Researcher: The site on this bacterial plasmid stabilization protein mixes leucine-rich helical surface with acidic side chains and a stretch of strand. How does a minibinder cover the greasy parts while satisfying the polar groups around them?

The target is: MTDYRFTSSALTELKQATLHYEEMENGLGGSFLDEVDATVARILADPNAWHPLSPRTRRCRTHRFPFGLPYQIRSTEILITAVMDLRRDPTRWKTLL

The starting binder is: MRKPHGNLSPRTREFVVKILYRFLGLPMEEARRMSLEEIGEFVLRHVPKPSLIEQLIIHMLFQ

The two are predicted to dock like this:
């Protein structure tokens, strides 16, 4: 079994996105959290299956929302390093290499 | 036990109440009466390995 952790900056992004969705519609923030949790489960099930961004960083996309979860495979855990809005993402990921 | 930093906005506090109910089963009326410290203690007693929801709530309380 592989442990996981969100960085502080990833948790800030998660909070901001979650509150944004909840402001749009009651219950939508919770639905977003369900999807992020499902995305983490996909990462944990097969950490090497997802799109590489750099030698150390991969990204797995949420299904129902336009977000990606960059992560790193560490010796004892999966480290989620961001919660990225992919609509604003096409060129910013190149600065994370 | 660590003390929460500052106050949450009314909107954020109500969202925390909703997700405590939805994901952790804490009745909303009970959560609304709890201090931020009491909420933190509730979340932390379920954690040697915190879930996503627990990591998020702790971040909101202690950032």
């Amino acid at each position: 079994m592989t442990d996981y952790r969100f960085t502080s900056s990833a948790l800030t992004e998660l909070k901001q996105a979650t509150l944004h969705y909840e402001e749009m519609e009651n219950g939508l923030g919770g639905s977003f959290l369900d999807e992020v949790d499902a995305t983490v489960a996909r990462i944990l099930a097969d950490p090497n299956a997802w799109h590489p961004l750099s030698p150390r960083t991969r990204r797995c996309r949420t299904h129902r929302f336009p977000f990606g979860l960059p992560y790193q495979i560490r010796s004892t855990e999966i480290l989620i390093t961001a919660v990225m809005d992919l609509r604003r993402d096409p060129t910013r990921w190149k600065t994370l290499l | 036990m660590r003390k929460p930093h500052g106050n949450l906005s009314p909107r954020t506090r109500e969202f925390v109440v909703k997700i405590l109910y939805r994901f952790l089963g804490l009745p909303m009326e009970e959560a609304r009466r709890m201090s931020l410290e009491e909420i933190g203690e509730f979340v932390l007693r379920h954690v040697p390995k915190p879930s996503l929801i627990e990591q998020l709530i702790i971040h909101m309380l202690f950032q």

Modeller: All structures and outcomes here are computed, and none is measured. Each mutant is made from the current lead and compared with it, beginning with the starting binder.

Researcher: What does R22G do in the binder's first helix?

Modeller: Predicted affinity decreases sharply. R22 forms a salt bridge with target D34, lies against G30 and hydrogen-bonds to the backbone of G27. Glycine has no side chain to do this and may also loosen the helix, but the mutant cannot be placed reliably on the target, so its contacts are unknown.

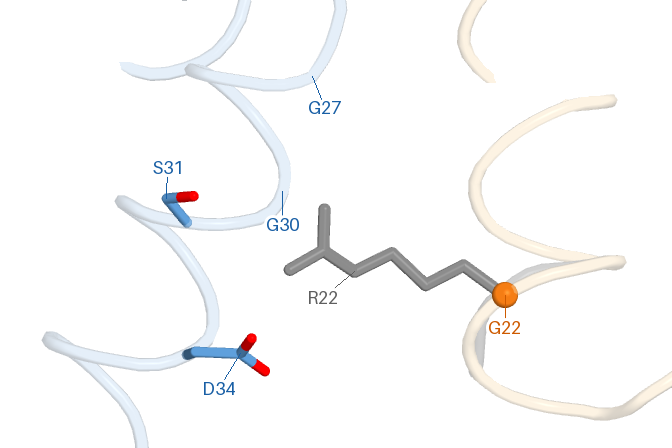
R22G is shown with the old side chain in gray, the new residue in orange and target G27, G30, S31 and D34 in blue. Here and below, any dashes link polar atoms that lie close in one sampled model; the text follows the consensus of the predictions, so the two can differ.

Researcher: And T12E, in the same helix?

Modeller: It is computed to be favorable and becomes the current lead. Threonine only grazes target L19, while glutamate grazes both L19 and K15. A negative charge near that lysine plausibly helps, though the contact is marginal in this structure.

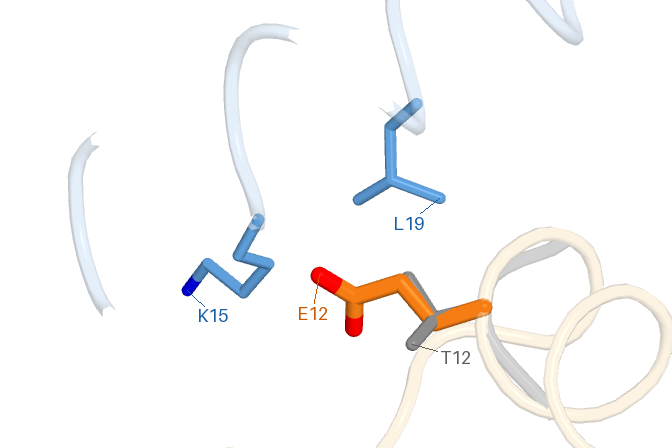
T12E is shown beside target K15 and L19.

Researcher: What about K49E, in the loop before the fourth helix?

Modeller: It is predicted to be neutral, so K49 stays. The lysine rests against target D3 in a salt bridge, whereas glutamate puts two negative charges close together. Tolerance of that reversal suggests the pairing contributes little.

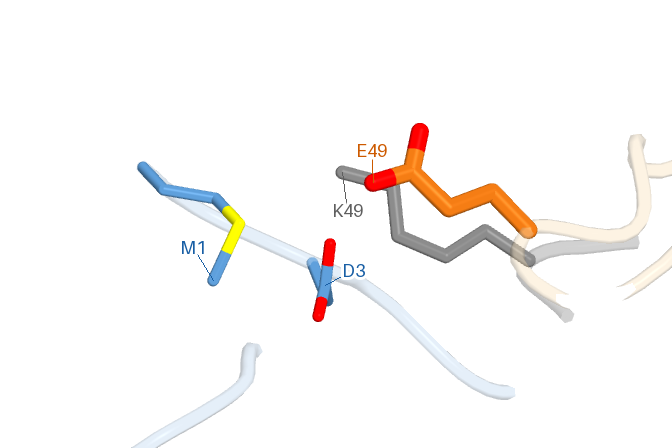
K49E is shown with target M1 and D3.

Researcher: How does R22V fare?

Modeller: It underperforms badly in silico and is dropped. Valine makes no lasting contact with the target, so the links to G27, G30 and D34 disappear. Together with the glycine mutant, this suggests the position needs arginine's reach and its charged, hydrogen-bonding tip.

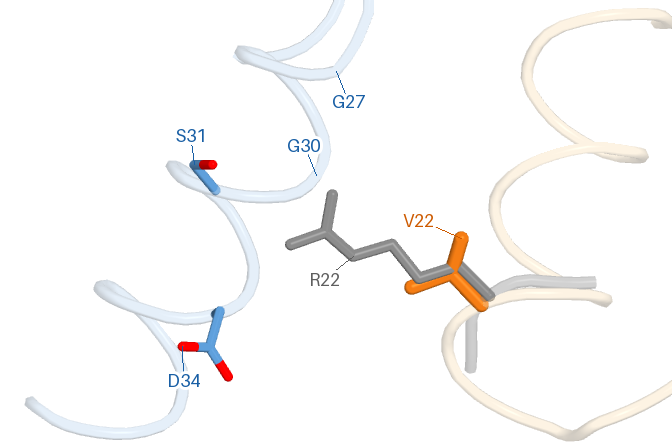
R22V is shown with target G27, G30, S31 and D34.

Researcher: What happens with H59V, in the fourth helix?

Modeller: It is predicted to be strongly deleterious, and H59 stays. Histidine sits against target S8 and L11 and hydrogen-bonds to T12, including its backbone. Valine keeps only L11. Elsewhere, binder Q55 loses its hydrogen bond to the target's F6 backbone, and binder L52 loses contact with target D37, so the disturbance seems to spread along the helix.

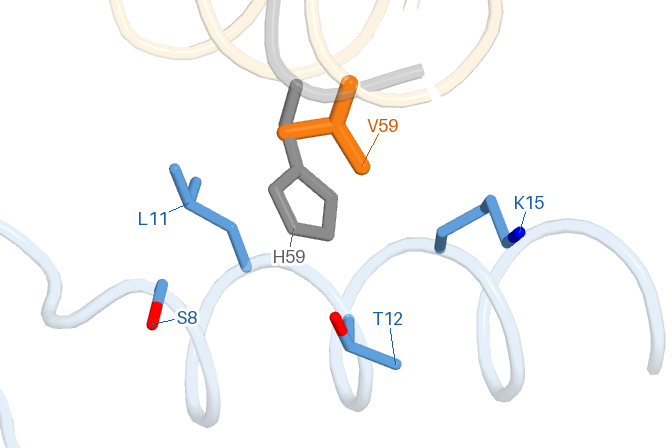
H59V is shown with target S8, L11, T12 and K15.

Researcher: And L56E, about a turn away?

Modeller: Predicted affinity decreases steeply, so leucine is retained. L56 nestles among target L14, K15 and L33. With glutamate, the binder adopts a different pose in which this residue meets target L19. The likely cause is the cost of burying a carboxylate on a largely hydrophobic patch.

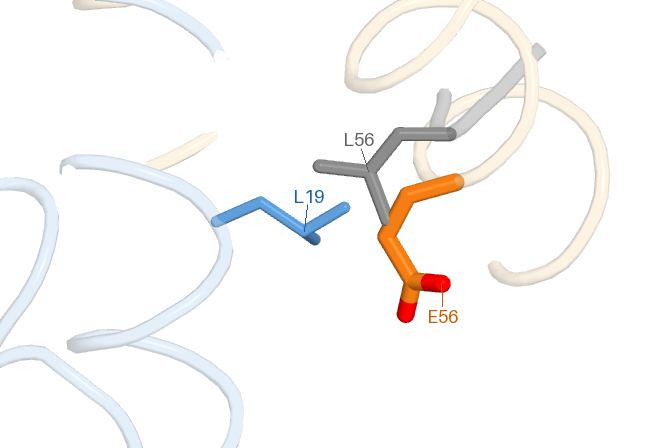
L56E is shown near target L19, with the old binder laid onto the new pose.

Researcher: What does G40Y do in the third helix?

Modeller: It is predicted to be beneficial and joins T12E in the current lead. Neither residue has a persistent target contact, although binder Q63 gains a hydrogen bond to target K15. Replacing a helical glycine may steady the binder, but no direct contact explains the result.

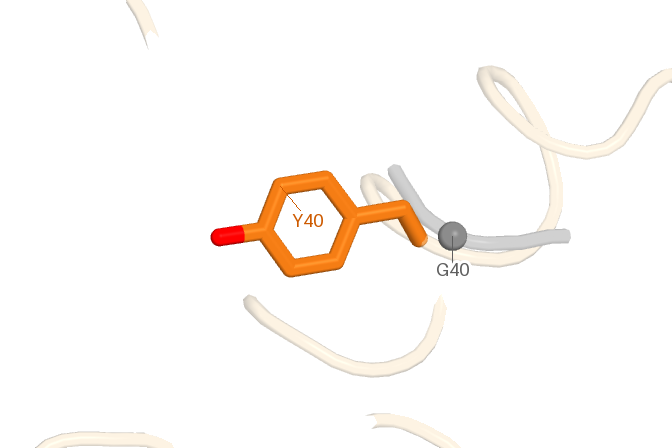
G40Y is shown with no target residue close enough to draw.

Researcher: How about the loop substitution P50G?

Modeller: It outperforms the current lead in silico and is carried forward. Both residues only brush target Y4. Binder L52 now touches target L33 in place of binder I53, and binder K49 loses its salt bridge to target D3. A more flexible loop may let the fourth helix settle better against the hydrophobic surface.

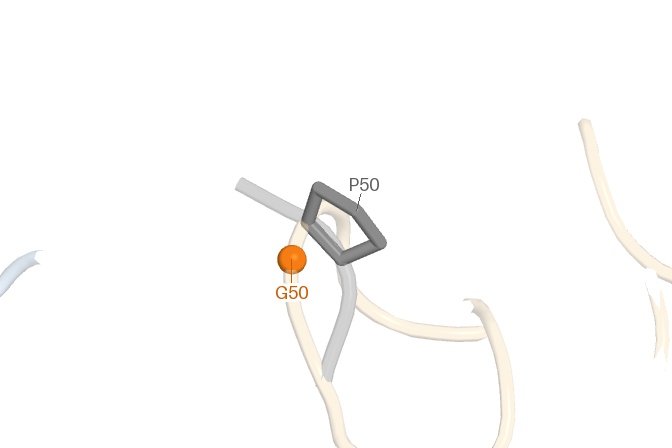
P50G is shown with no target residue within drawing range.

Researcher: What comes of K18R, in the first helix?

Modeller: Predicted affinity is essentially unchanged, and K18 stays. Arginine reproduces lysine's packing and salt bridge with target E22 and its hydrogen bond to N26. The larger cationic group appears to add nothing.

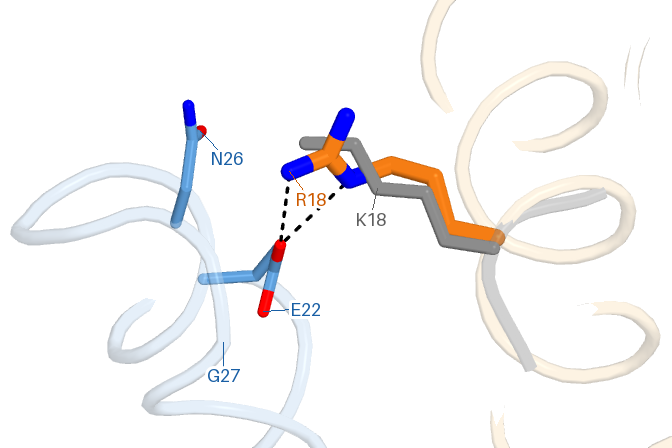
K18R is shown with target E22, N26 and G27.

Researcher: And F23Y, further along that helix?

Modeller: It is computed to be neutral and is not kept. Phenylalanine lies across target G30, L33 and D34. Tyrosine still meets L33 and hydrogen-bonds to D34 and the G30 backbone. However, binder R22 loses its bond to target G27, and binder L52 leaves target L33, so gains and losses may cancel.

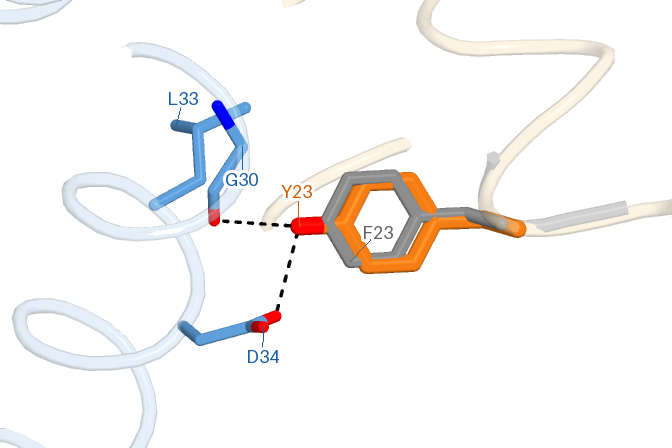
F23Y is shown with target G30, L33 and D34.

Researcher: What does H59S do?

Modeller: It performs on a par with the current lead in silico, so histidine remains. Like valine, serine keeps target L11 and gives up S8 and T12, so those losses alone cannot explain the valine result. Serine preserves the contacts of binder L52 and Q55, which suggests that valine's beta-branched shape fits poorly in this helix.

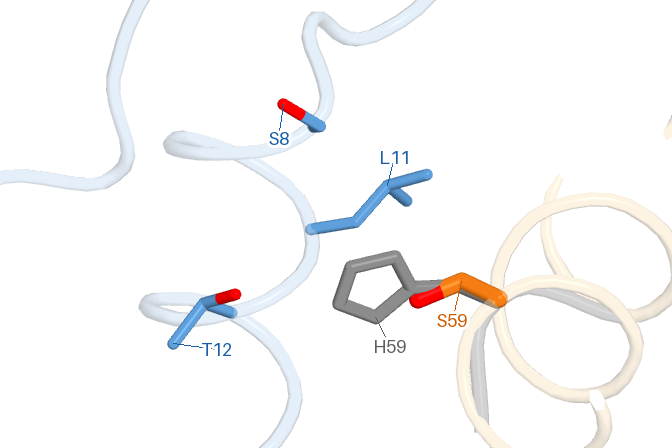
H59S is shown with target S8, L11 and T12.

Researcher: How does K18Q compare?

Modeller: It is predicted to be neutral and is not adopted. Glutamine only skims target E22, without the salt bridge or the hydrogen bond to N26, and binder L52 slips off target L33. Since lysine, arginine and glutamine fare alike, positive charge here seems dispensable.

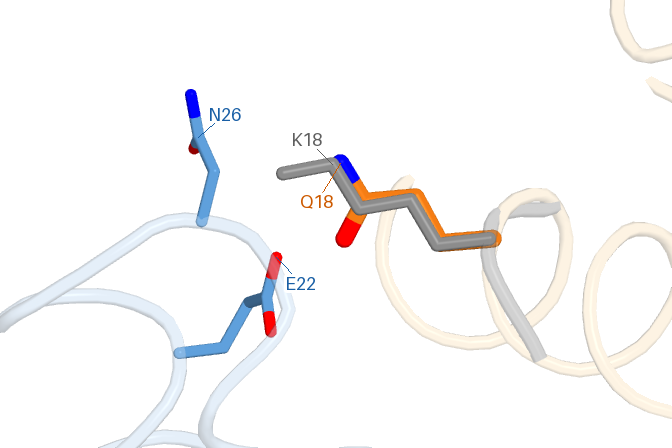
K18Q is shown with target E22 and N26.

Researcher: What about R11N, early in the first helix?

Modeller: Predicted affinity holds about level, and R11 stays. Arginine leans on target L19 and E23 and forms a salt bridge with the latter. Asparagine offers just a hydrogen bond to E23, which may be enough, or this contact may simply matter little.

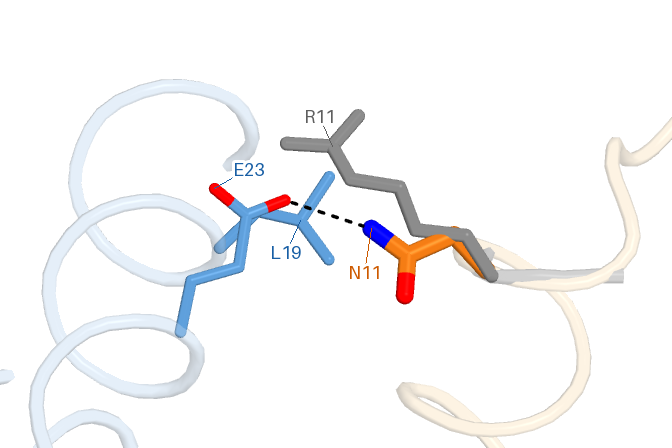
R11N is shown with target L19 and E23.

Researcher: And S51M, just before the fourth helix?

Modeller: The substitution is computed to be neutral, so serine is kept. Both side chains have only a glancing contact with target Y4. The backbone of binder G50 gains a hydrogen bond to Y4, without a clear predicted benefit.

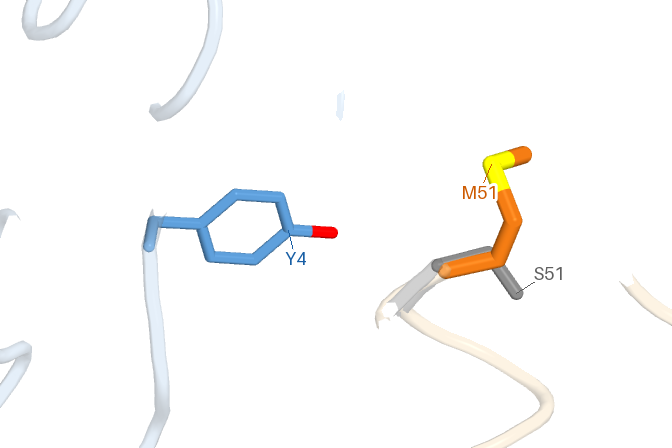
S51M is shown beside target Y4.

Researcher: What happens with F23I?

Modeller: It roughly matches the current lead in silico, and F23 stays. Isoleucine gives up the ring's contacts with target G30, L33 and D34. Binder R22 also loses its bond to target G27, and binder L52 its contact with target L33. The contacts do not explain why this costs so little, but the aromatic ring appears optional.

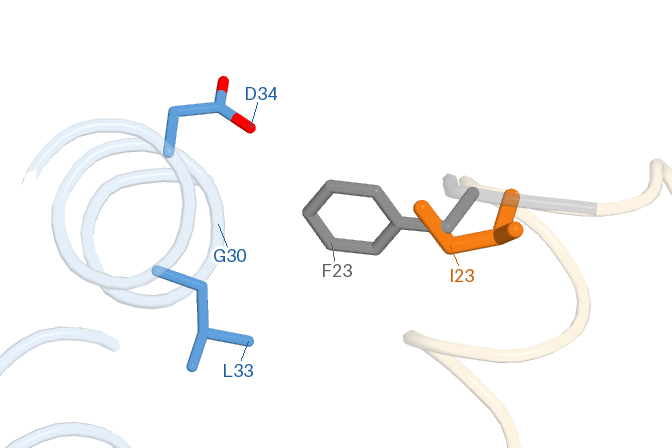
F23I is shown with target G30, L33 and D34.

Researcher: How does L52K fare, in the fourth helix?

Modeller: It is computed to be unfavorable and is dropped. Leucine contacts target F6, L14, L33, V36 and D37, while its backbone hydrogen-bonds to Y4. Lysine keeps all of these and adds a salt bridge to D37. Presumably that pairing does not repay the cost of stripping water from a charge in such nonpolar surroundings.

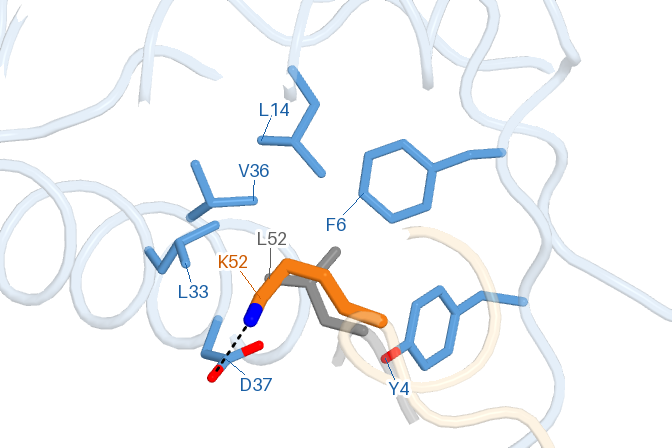
L52K is shown with target Y4, F6, L14, L33, V36 and D37.

Researcher: What about R2K, near the binder's amino terminus?

Modeller: Predicted affinity hardly moves, so R2 remains. Neither residue engages the target steadily from this loop, and the charge is conserved.

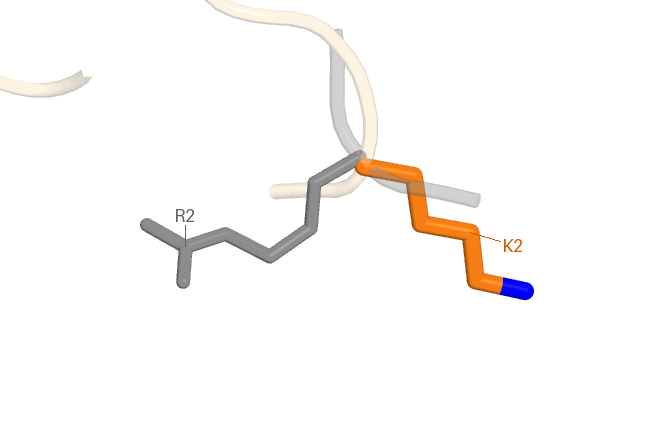
R2K is shown with no target residue near enough to draw.

Researcher: And S51W?

Modeller: It is predicted to be neutral and is not kept. Tryptophan, like serine, merely brushes target Y4, and the backbone of binder G50 gains the hydrogen bond to Y4 also seen with methionine. Extra bulk here seems to find no pocket to fill.

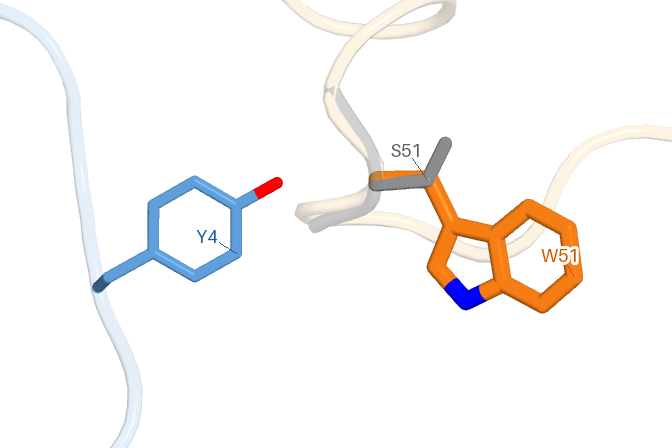
S51W is shown beside target Y4.

Researcher: Which design ranks highest overall?

Modeller: T12E+G40Y+P50G, which far outperforms the starting binder in silico. In its confidently predicted interface, binder E12 forms a salt bridge with target K15, which also meets binder M60 and Q63. Binder I19, F23, L52 and L56 gather around target L33.

Its sequence is: MRKPHGNLSPREREFVVKILYRFLGLPMEEARRMSLEEIYEFVLRHVPKGSLIEQLIIHMLFQ

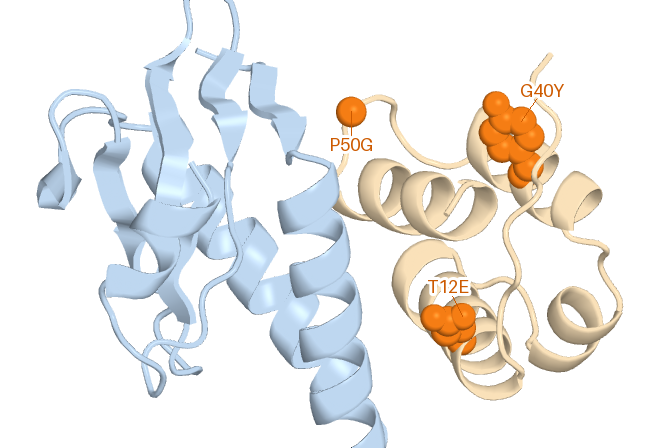
The whole final complex is shown with the target in pale blue, the binder in pale orange and the T12E+G40Y+P50G substitutions as orange spheres.

Researcher: So what does this target want from a binder?

Modeller: The predictions favor leucines at binder positions 52 and 56, covering the target's hydrophobic surface around L14 and L33, and arginine at binder position 22, reaching target D34. They also favor glutamate at binder position 12 near target K15, along with tyrosine at 40 and glycine at 50 in the binder, both of which probably act indirectly.

They disfavor lysine at 52 and glutamate at 56, which argues against burying charge there even when a salt bridge is available. They also disfavor shortening R22 to glycine or valine, and placing valine at 59, where histidine or serine serves. Binder positions 2, 11, 18, 23, 49 and 51 tolerate the substitutions tried, so a contact seen in a model is not necessarily one that predicted affinity depends on.